# Fitting a nanobody to a bacterial adenylate cyclase

A protein surface crowded with charges is awkward to bind. Its acids and bases are comfortable in water, so a binder that covers them must offer partners good enough to make up for the water it displaces. The site considered here, on a bacterial adenylate cyclase, mixes such charges with a few nonpolar side chains, and a nanobody has to accommodate both.

The target sequence, which may be one domain of the protein: MKFLVVDDEKDVEMLFRQKFRKEIRSGAVELEFAFSGQEALDILENTQPPEVMYIFSDINMPGMTGLQLLEKVKEKFPEIQVSMISAYGDTENHDKAMSSGAKEFFIKPIDFNTLRNEVEQMLKEQT

The starting nanobody: QVQLQESGGGLVQAGGSLRLSCAASGSIFRFASMGWYRQAPGKLRELVAAIYNNDDLLYADSVKGRFTISRDNAKNTVYLQMNSLKAEDTAVYYCNAKLETATGKYDYWGQGTQVTVSS

Predicted structure:
Amino acid sequence: MKFLVVDDEKDVEMLFRQKFRKEIRSGAVELEFAFSGQEALDILENTQPPEVMYIFSDINMPGMTGLQLLEKVKEKFPEIQVSMISAYGDTENHDKAMSSGAKEFFIKPIDFNTLRNEVEQMLKEQT
Amino acid sequence: QVQLQESGGGLVQAGGSLRLSCAASGSIFRFASMGWYRQAPGKLRELVAAIYNNDDLLYADSVKGRFTISRDNAKNTVYLQMNSLKAEDTAVYYCNAKLETATGKYDYWGQGTQVTVSS
């Protein structure tokens, strides 16, 4: 199963790859990374249909925000699920994200045990 | 508004140890994710280790098992214990603090401290 992680902070790639090392080594999970909202859209449009099934996106990004990306993904690729990642105490964006169709809302610093449990549940749903 | 001061760099023989310190000014220390980066001549700056404000840890694969990041919130100081040093560890080491709020992301850097590992 292919996941797209979207965050303008480049160190996030190393963090996710280390936290999902076992799942990547086994081939259960493939991670792709975008460092802007526009880069994420370009990746999704690169194949027809997109191979990505799930997006983890930061909200606070320069240019296209994570909320804007969520809206565009739901419009163009409605089968792709999107979860948002936000700063501590950002309750306003929680309501906006969930009303716009986000699957989950995570607060930084990310609890990777919770995130891994969600990924594992999605993998079990894949026959 | 936030100032970071590294110390503890120097010249050391391969296989040796150094402990880097980074003292932070200002009140944001416990809310920030702290990290050590390094830059060798002609190379891009790379992450060495990070400690998040929930005490979660991240290490570059090249330093795992040899380096340990830690922090002392009472002293507003982050440390990098570097053991089993190799020639490829030679670089300028930078302390970094990252703060994210609902309104923005802020990134603070120290001046750097030279670490030189001789064979």

All structures and outcomes here come from computation, not experiment. Each mutant is built on the running best and compared with it. Residues are numbered sequentially along each chain rather than by an antibody scheme, and CDR1 to CDR3 are the nanobody's variable loops.

## 1. What does L58F do in CDR2?

The binder's Leu58 rests against Met14, Leu15 and Gln18 on a target helix, and L58F exchanges its branched side chain for an aromatic ring. The replacement is predicted to weaken binding greatly, so the starting design stays. No reliable binding pose emerges. Both residues are hydrophobic, which suggests that the trouble lies in the ring's size or shape.

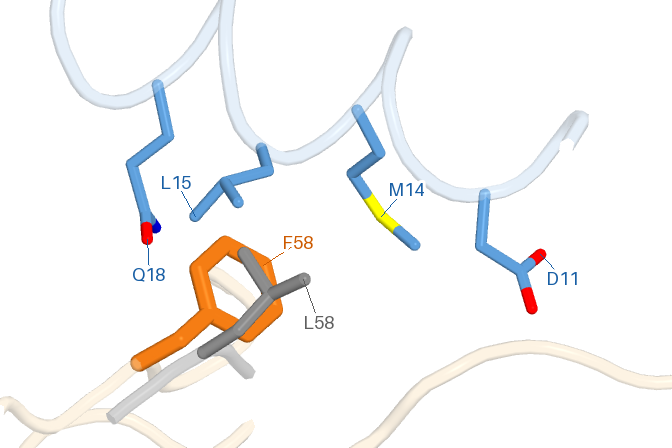
L58F beside target Asp11, Met14, Leu15 and Gln18, with the old side chain in gray, the new one in orange and the target's residues in blue. Dashes in these pictures mark polar contacts in a single prediction; some don't hold up in repeat predictions, and the text doesn't count them.

## 2. How does L99E fare in CDR3?

L99E puts an acid in place of the binder's Leu99, which has no lasting contact with the target. The mutant comes out far ahead in the prediction and becomes the running best.

Glu99 makes no lasting contact either. Elsewhere, binder Tyr37 and Ala102 lose their packing against target Asp11 and Asp90, respectively, so the contacts do not explain the gain. An effect on the loop's shape or solvation is one possibility.

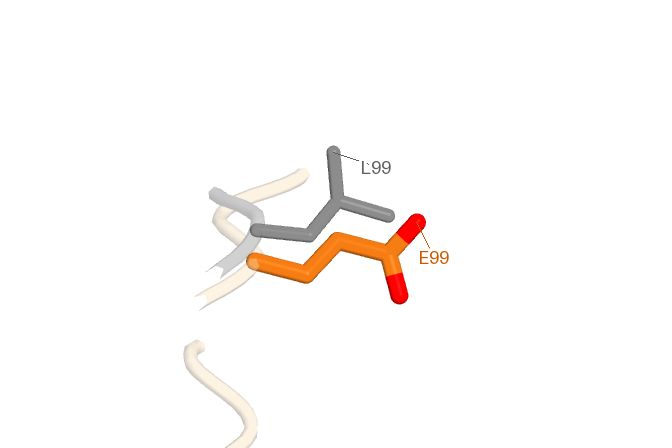
L99E, with no target residue near enough to be drawn.

## 3. What happens when Y52R/L58E adds a pair of charges?

Both replacements face the target helix, where binder Tyr52 leans on Leu15 and binder Leu58 meets Met14, Leu15 and Gln18. The calculation strongly disfavors the pair, and it is dropped. The nanobody can no longer be placed with confidence. Burying charges against methionine and leucine is probably costly, though neither replacement can be blamed individually.

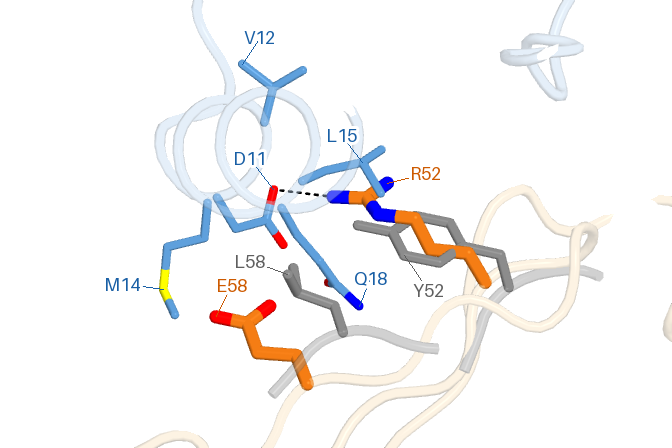
Y52R/L58E with target Asp11, Val12, Met14, Leu15 and Gln18.

## 4. What comes of N53Y/Y59R?

In CDR2, Asn53 only grazes target Pro109, while Tyr59 forms a backbone hydrogen bond to target Gln18. With tyrosine and arginine in their places, the mutant falls far behind in the prediction and is set aside.

Tyr53 now packs against Pro109, and Arg59 keeps the backbone bond. These contacts leave the loss unexplained, a reminder that an added contact need not improve a design.

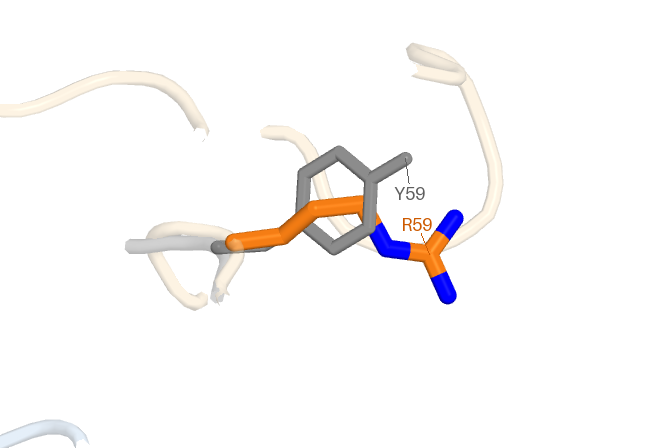
Y59R, with no target residue close enough to show.

## 5. How does the interface respond to N54K/A102P?

The binder's Asn54 lies against target Pro109, and its Ala102, in CDR3, brushes target Asn60. Changing them to lysine and proline is predicted to weaken binding substantially, and the running best is unchanged.

Pro102 makes a backbone hydrogen bond to Asn60, but Lys54 finds no steady partner, and binder Leu58 loses its packing on target Leu15. A loosened CDR2 may account for the result, although the two replacements are not tested separately.

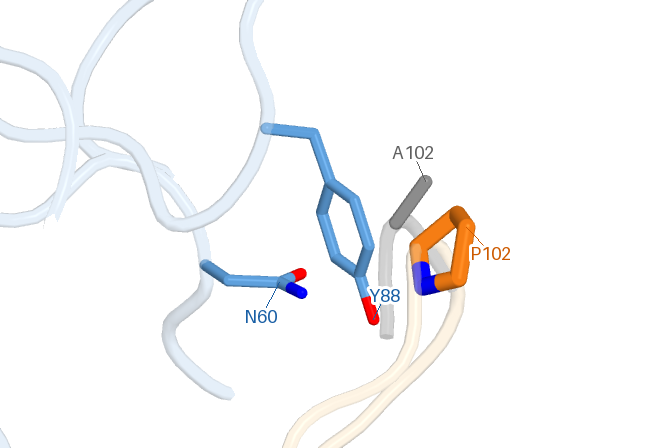
A102P near target Asn60 and Tyr88.

## 6. What does E100H do between opposite charges?

Glu100 in CDR3 forms a salt bridge with target Lys108 and touches Ala87, but it also sits near the negative charge of target Asp58. With histidine there, the mutant comes out behind in the prediction and is not kept.

His100 hydrogen-bonds to target Glu9 and packs against Glu9, Ala87 and Lys108. A mostly neutral histidine should ease the repulsion while giving up the salt bridge, and in this version of the nanobody the trade apparently does not pay.

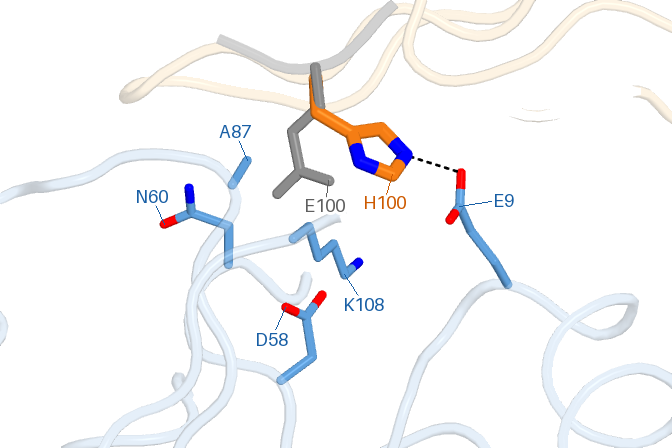
E100H among target Glu9, Asp58, Asn60, Ala87 and Lys108.

## 7. What is the effect of D56P/Y59W/E100N/T101S?

The binder's Asp56 and Glu100 form salt bridges with target Lys19 and Lys108, respectively. Its Tyr59 has the backbone bond to target Gln18, and its Thr101 lightly touches target Asn60. Replacing all four is heavily disfavored by the calculation, so the running best stands.

There is no dependable pose to inspect. Removing both acids is a plausible cause, and proline could also distort the CDR2 backbone.

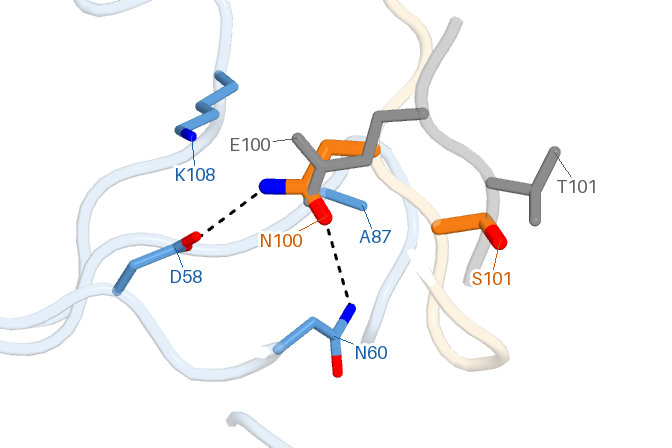
E100N/T101S with target Asp58, Asn60, Ala87 and Lys108.

## 8. How do the aromatic rings of N54Y/E100W fare?

This mutant enlarges binder Asn54, which sits on target Pro109, and binder Glu100, which contacts target Ala87 and Lys108. Predicted binding is much weaker, and both replacements are discarded. The model settles on no convincing arrangement. The rings may be too bulky for these positions, and tryptophan cannot supply a salt bridge.

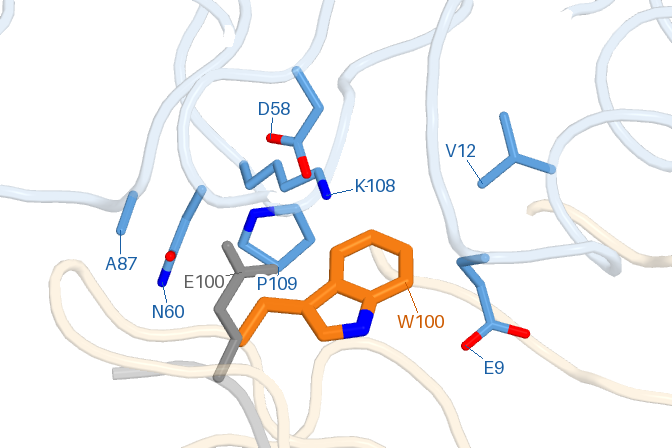
E100W with nearby target residues, including Glu9, Asp58, Ala87, Lys108 and Pro109.

## 9. Where does N53R/L57W/Y59W/T101Y land?

Binder Leu57 and Tyr59 both make backbone hydrogen bonds to target Gln18, while Asn53 and Thr101 skim target Pro109 and Asn60. With larger residues at all four positions, the mutant comes out behind in the prediction and goes no further.

Arg53 reaches target Tyr88, Tyr101 makes a backbone bond to Asn60, and Trp59 packs against Gln18 while keeping its bond. However, Trp57 loses its backbone bond, and binder Leu58 no longer packs on Gln18. These losses along the helix may outweigh the additions.

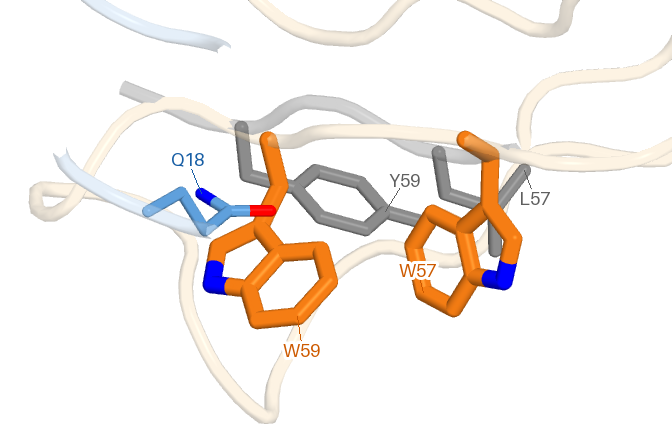
L57W/Y59W around target Gln18.

## 10. What does L58R do at the helix?

L58R places a long, positively charged side chain where the binder's leucine meets target Met14, Leu15 and Gln18. The calculation disfavors it by a wide margin, and leucine stays. Arginine could in principle pair with the target's nearby Asp11, but no trustworthy pose is found. Its length and charge probably suit the largely nonpolar patch poorly.

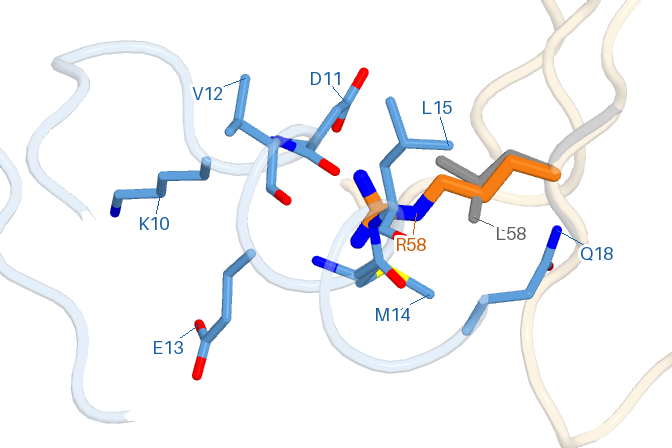
L58R laid onto the running best's pose, with target residues including Asp11, Met14, Leu15 and Gln18.

## 11. What follows from D56I/L58I/Y59D/K98E?

In CDR2, Asp56 pairs with target Lys19, Leu58 sits on the helix and Tyr59 bonds to target Gln18. In CDR3, Lys98 just reaches target Asp11. Together, the four replacements are predicted to weaken binding sharply, and none is retained.

The pose is too uncertain to show new contacts. Losing a salt bridge and placing an acid near Asp11 could both hurt, so this mutant says little about isoleucine at position 58 alone.

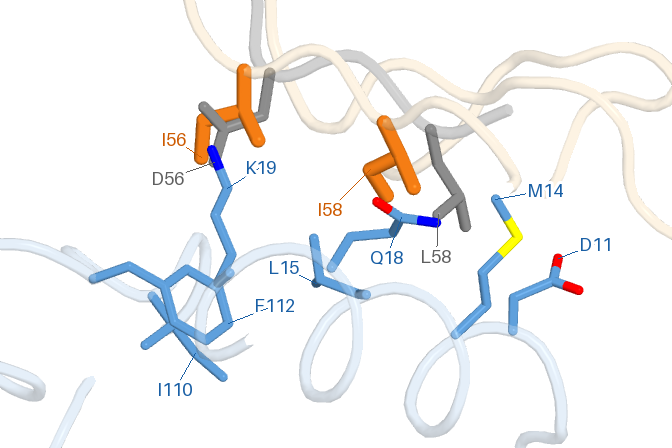
D56I/L58I with target residues including Met14, Leu15, Gln18, Lys19 and Phe112.

## 12. How does L58R/K105Y compare?

Alongside Leu58 and its helix contacts, this mutant changes Lys105 in CDR3. That lysine forms salt bridges with target Asp7, Asp8 and Asp58, packs against Glu9 and Asn60, and hydrogen-bonds to the Asn60 backbone, all near the like charge of target Lys108. The pair comes out far behind in the prediction and is dropped.

No clear binding mode remains. Tyrosine cannot balance a cluster of acids, but L58R is already strongly disfavored alone, so the cost of K105Y is unknown.

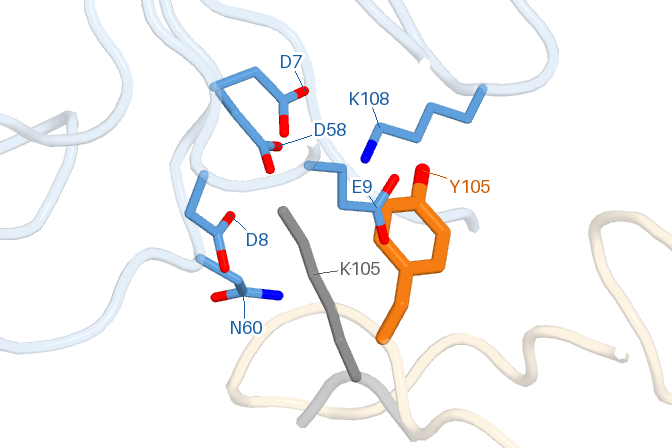
K105Y laid onto the running best's pose, among target Asp7, Asp8, Glu9, Asp58, Asn60 and Lys108.

## 13. What happens with glycine in L58G?

L58G removes the binder side chain that lies against target Met14, Leu15 and Gln18. Binding is predicted to weaken greatly, so Leu58 remains. The calculation yields no reliable pose. Glycine offers almost no packing surface and makes the backbone more flexible. Taken with phenylalanine and arginine, it suggests that this position needs both nonpolar character and a particular size.

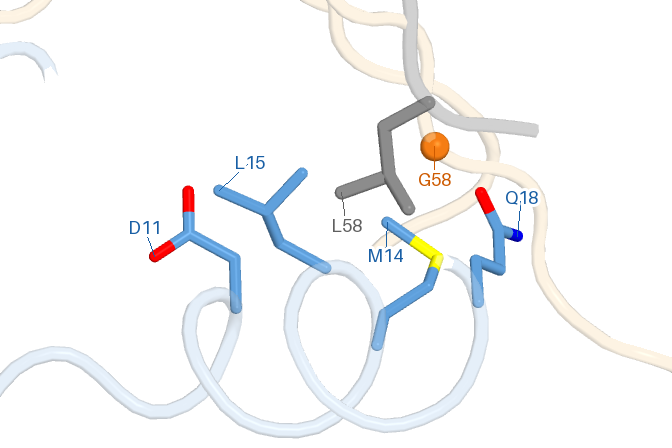
L58G opposite target Asp11, Met14, Leu15 and Gln18.

## 14. What does A32L/N53S change?

Ala32 in CDR1 has no steady contact with the target, and Asn53 in CDR2 only grazes target Pro109. Lengthening the first and shortening the second is favored by the calculation, and both replacements join L99E in the running best.

Leu32 packs against target Lys108 and Pro109, while Ser53 still only brushes Pro109. Binder Ala102 regains its contact with target Asp90, and binder Glu100 loses its packing on Ala87. Leucine's reach to the proline ring and the lysine's hydrocarbon stem is a likely benefit, though its share is not isolated.

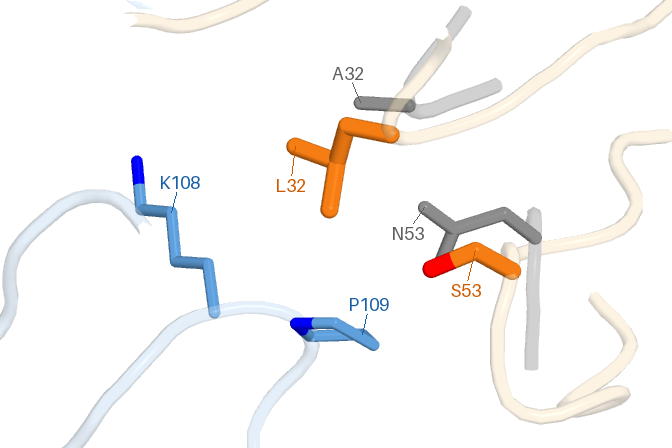
A32L/N53S beside target Lys108 and Pro109.

## 15. How does I28T/F29S/E100H/A102P fare?

Ile28 and Phe29 in CDR1 make no lasting target contact. In CDR3, Glu100 pairs with target Lys108 while lying near target Asp58, and Ala102 rests on target Asp90. The four replacements together are predicted to strengthen binding, and the mutant becomes the running best.

His100 hydrogen-bonds to target Glu9 and Lys108 and packs against the lysine, Pro102 keeps the Asp90 contact, and Thr28 and Ser29 have no steady partners. Elsewhere, binder Leu47 gains packing on target Met14, binder Leu58 gains it on Asp11, and binder Asn54 bonds to the backbone of target Ile110.

E100H is disfavored alone in mutant 6, as is A102P with N54K in mutant 5. Their effects may depend on the surrounding sequence, or the CDR1 replacements may offset a cost.

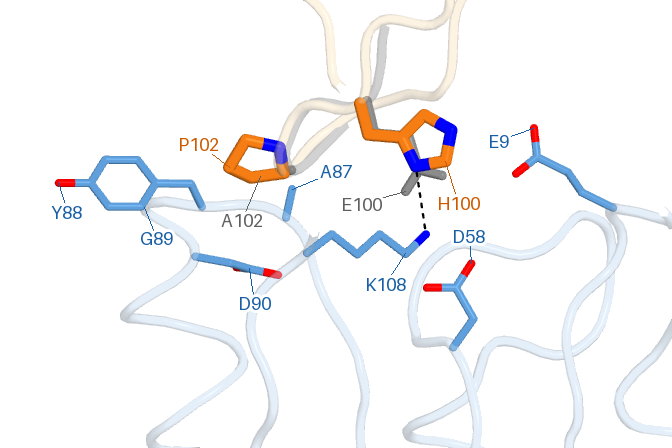
E100H/A102P with target residues including Glu9, Asp58, Ala87, Asp90 and Lys108.

## What the target asks of a binder

The best design overall is mutant 15, which carries I28T/F29S/A32L/N53S/L99E/E100H/A102P. It comes out far ahead of the start in the prediction, with a confidently modelled interface.

Its sequence: QVQLQESGGGLVQAGGSLRLSCAASGSTSRFLSMGWYRQAPGKLRELVAAIYSNDDLLYADSVKGRFTISRDNAKNTVYLQMNSLKAEDTAVYYCNAKEHTPTGKYDYWGQGTQVTVSS

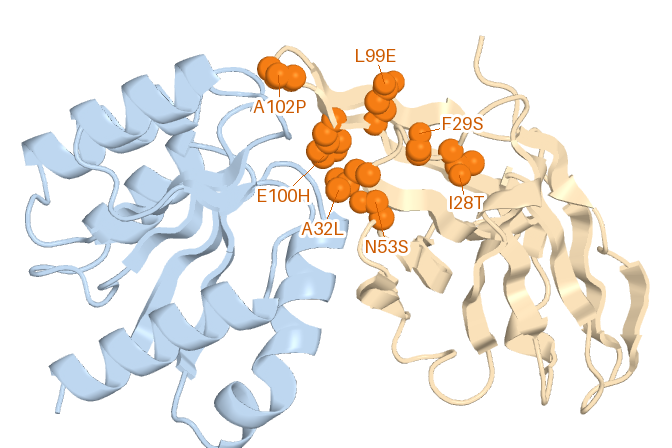
The whole final complex, with the target in pale blue, the binder in pale orange and the side chains that differ from the start as orange spheres.

Along the target helix, the predictions favor a medium-sized nonpolar side chain at binder position 58, with leucine preferred in every comparison. Binder Leu47 and Tyr52 extend the packing over target Met14 and Leu15. Polar contacts surround them, linking binder Tyr37 to Asp11, the backbone at position 59 to Gln18, and the acidic Asp56 to Lys19.

In CDR3, the favored design keeps a positive Lys105 among the target's aspartates, with a hydrogen-bonding His100 between target Glu9 and Lys108 and a compact Pro102 against Asp90. Around target Pro109, it uses a nonpolar Leu32 and a small polar Asn54. These choices are supported by modelled contacts and combined replacements, whereas the preference for glutamate over leucine at binder position 99 is shown in isolation, despite its lack of a steady contact.

The predictions disfavor a phenyl ring, a charge or glycine at binder position 58, as well as the combinations that remove Asp56 or add large aromatic residues to the contacting loops. They favor preserving the fit on the helix and the charge pairing of Asp56 and Lys105 while adjusting the loop positions around them.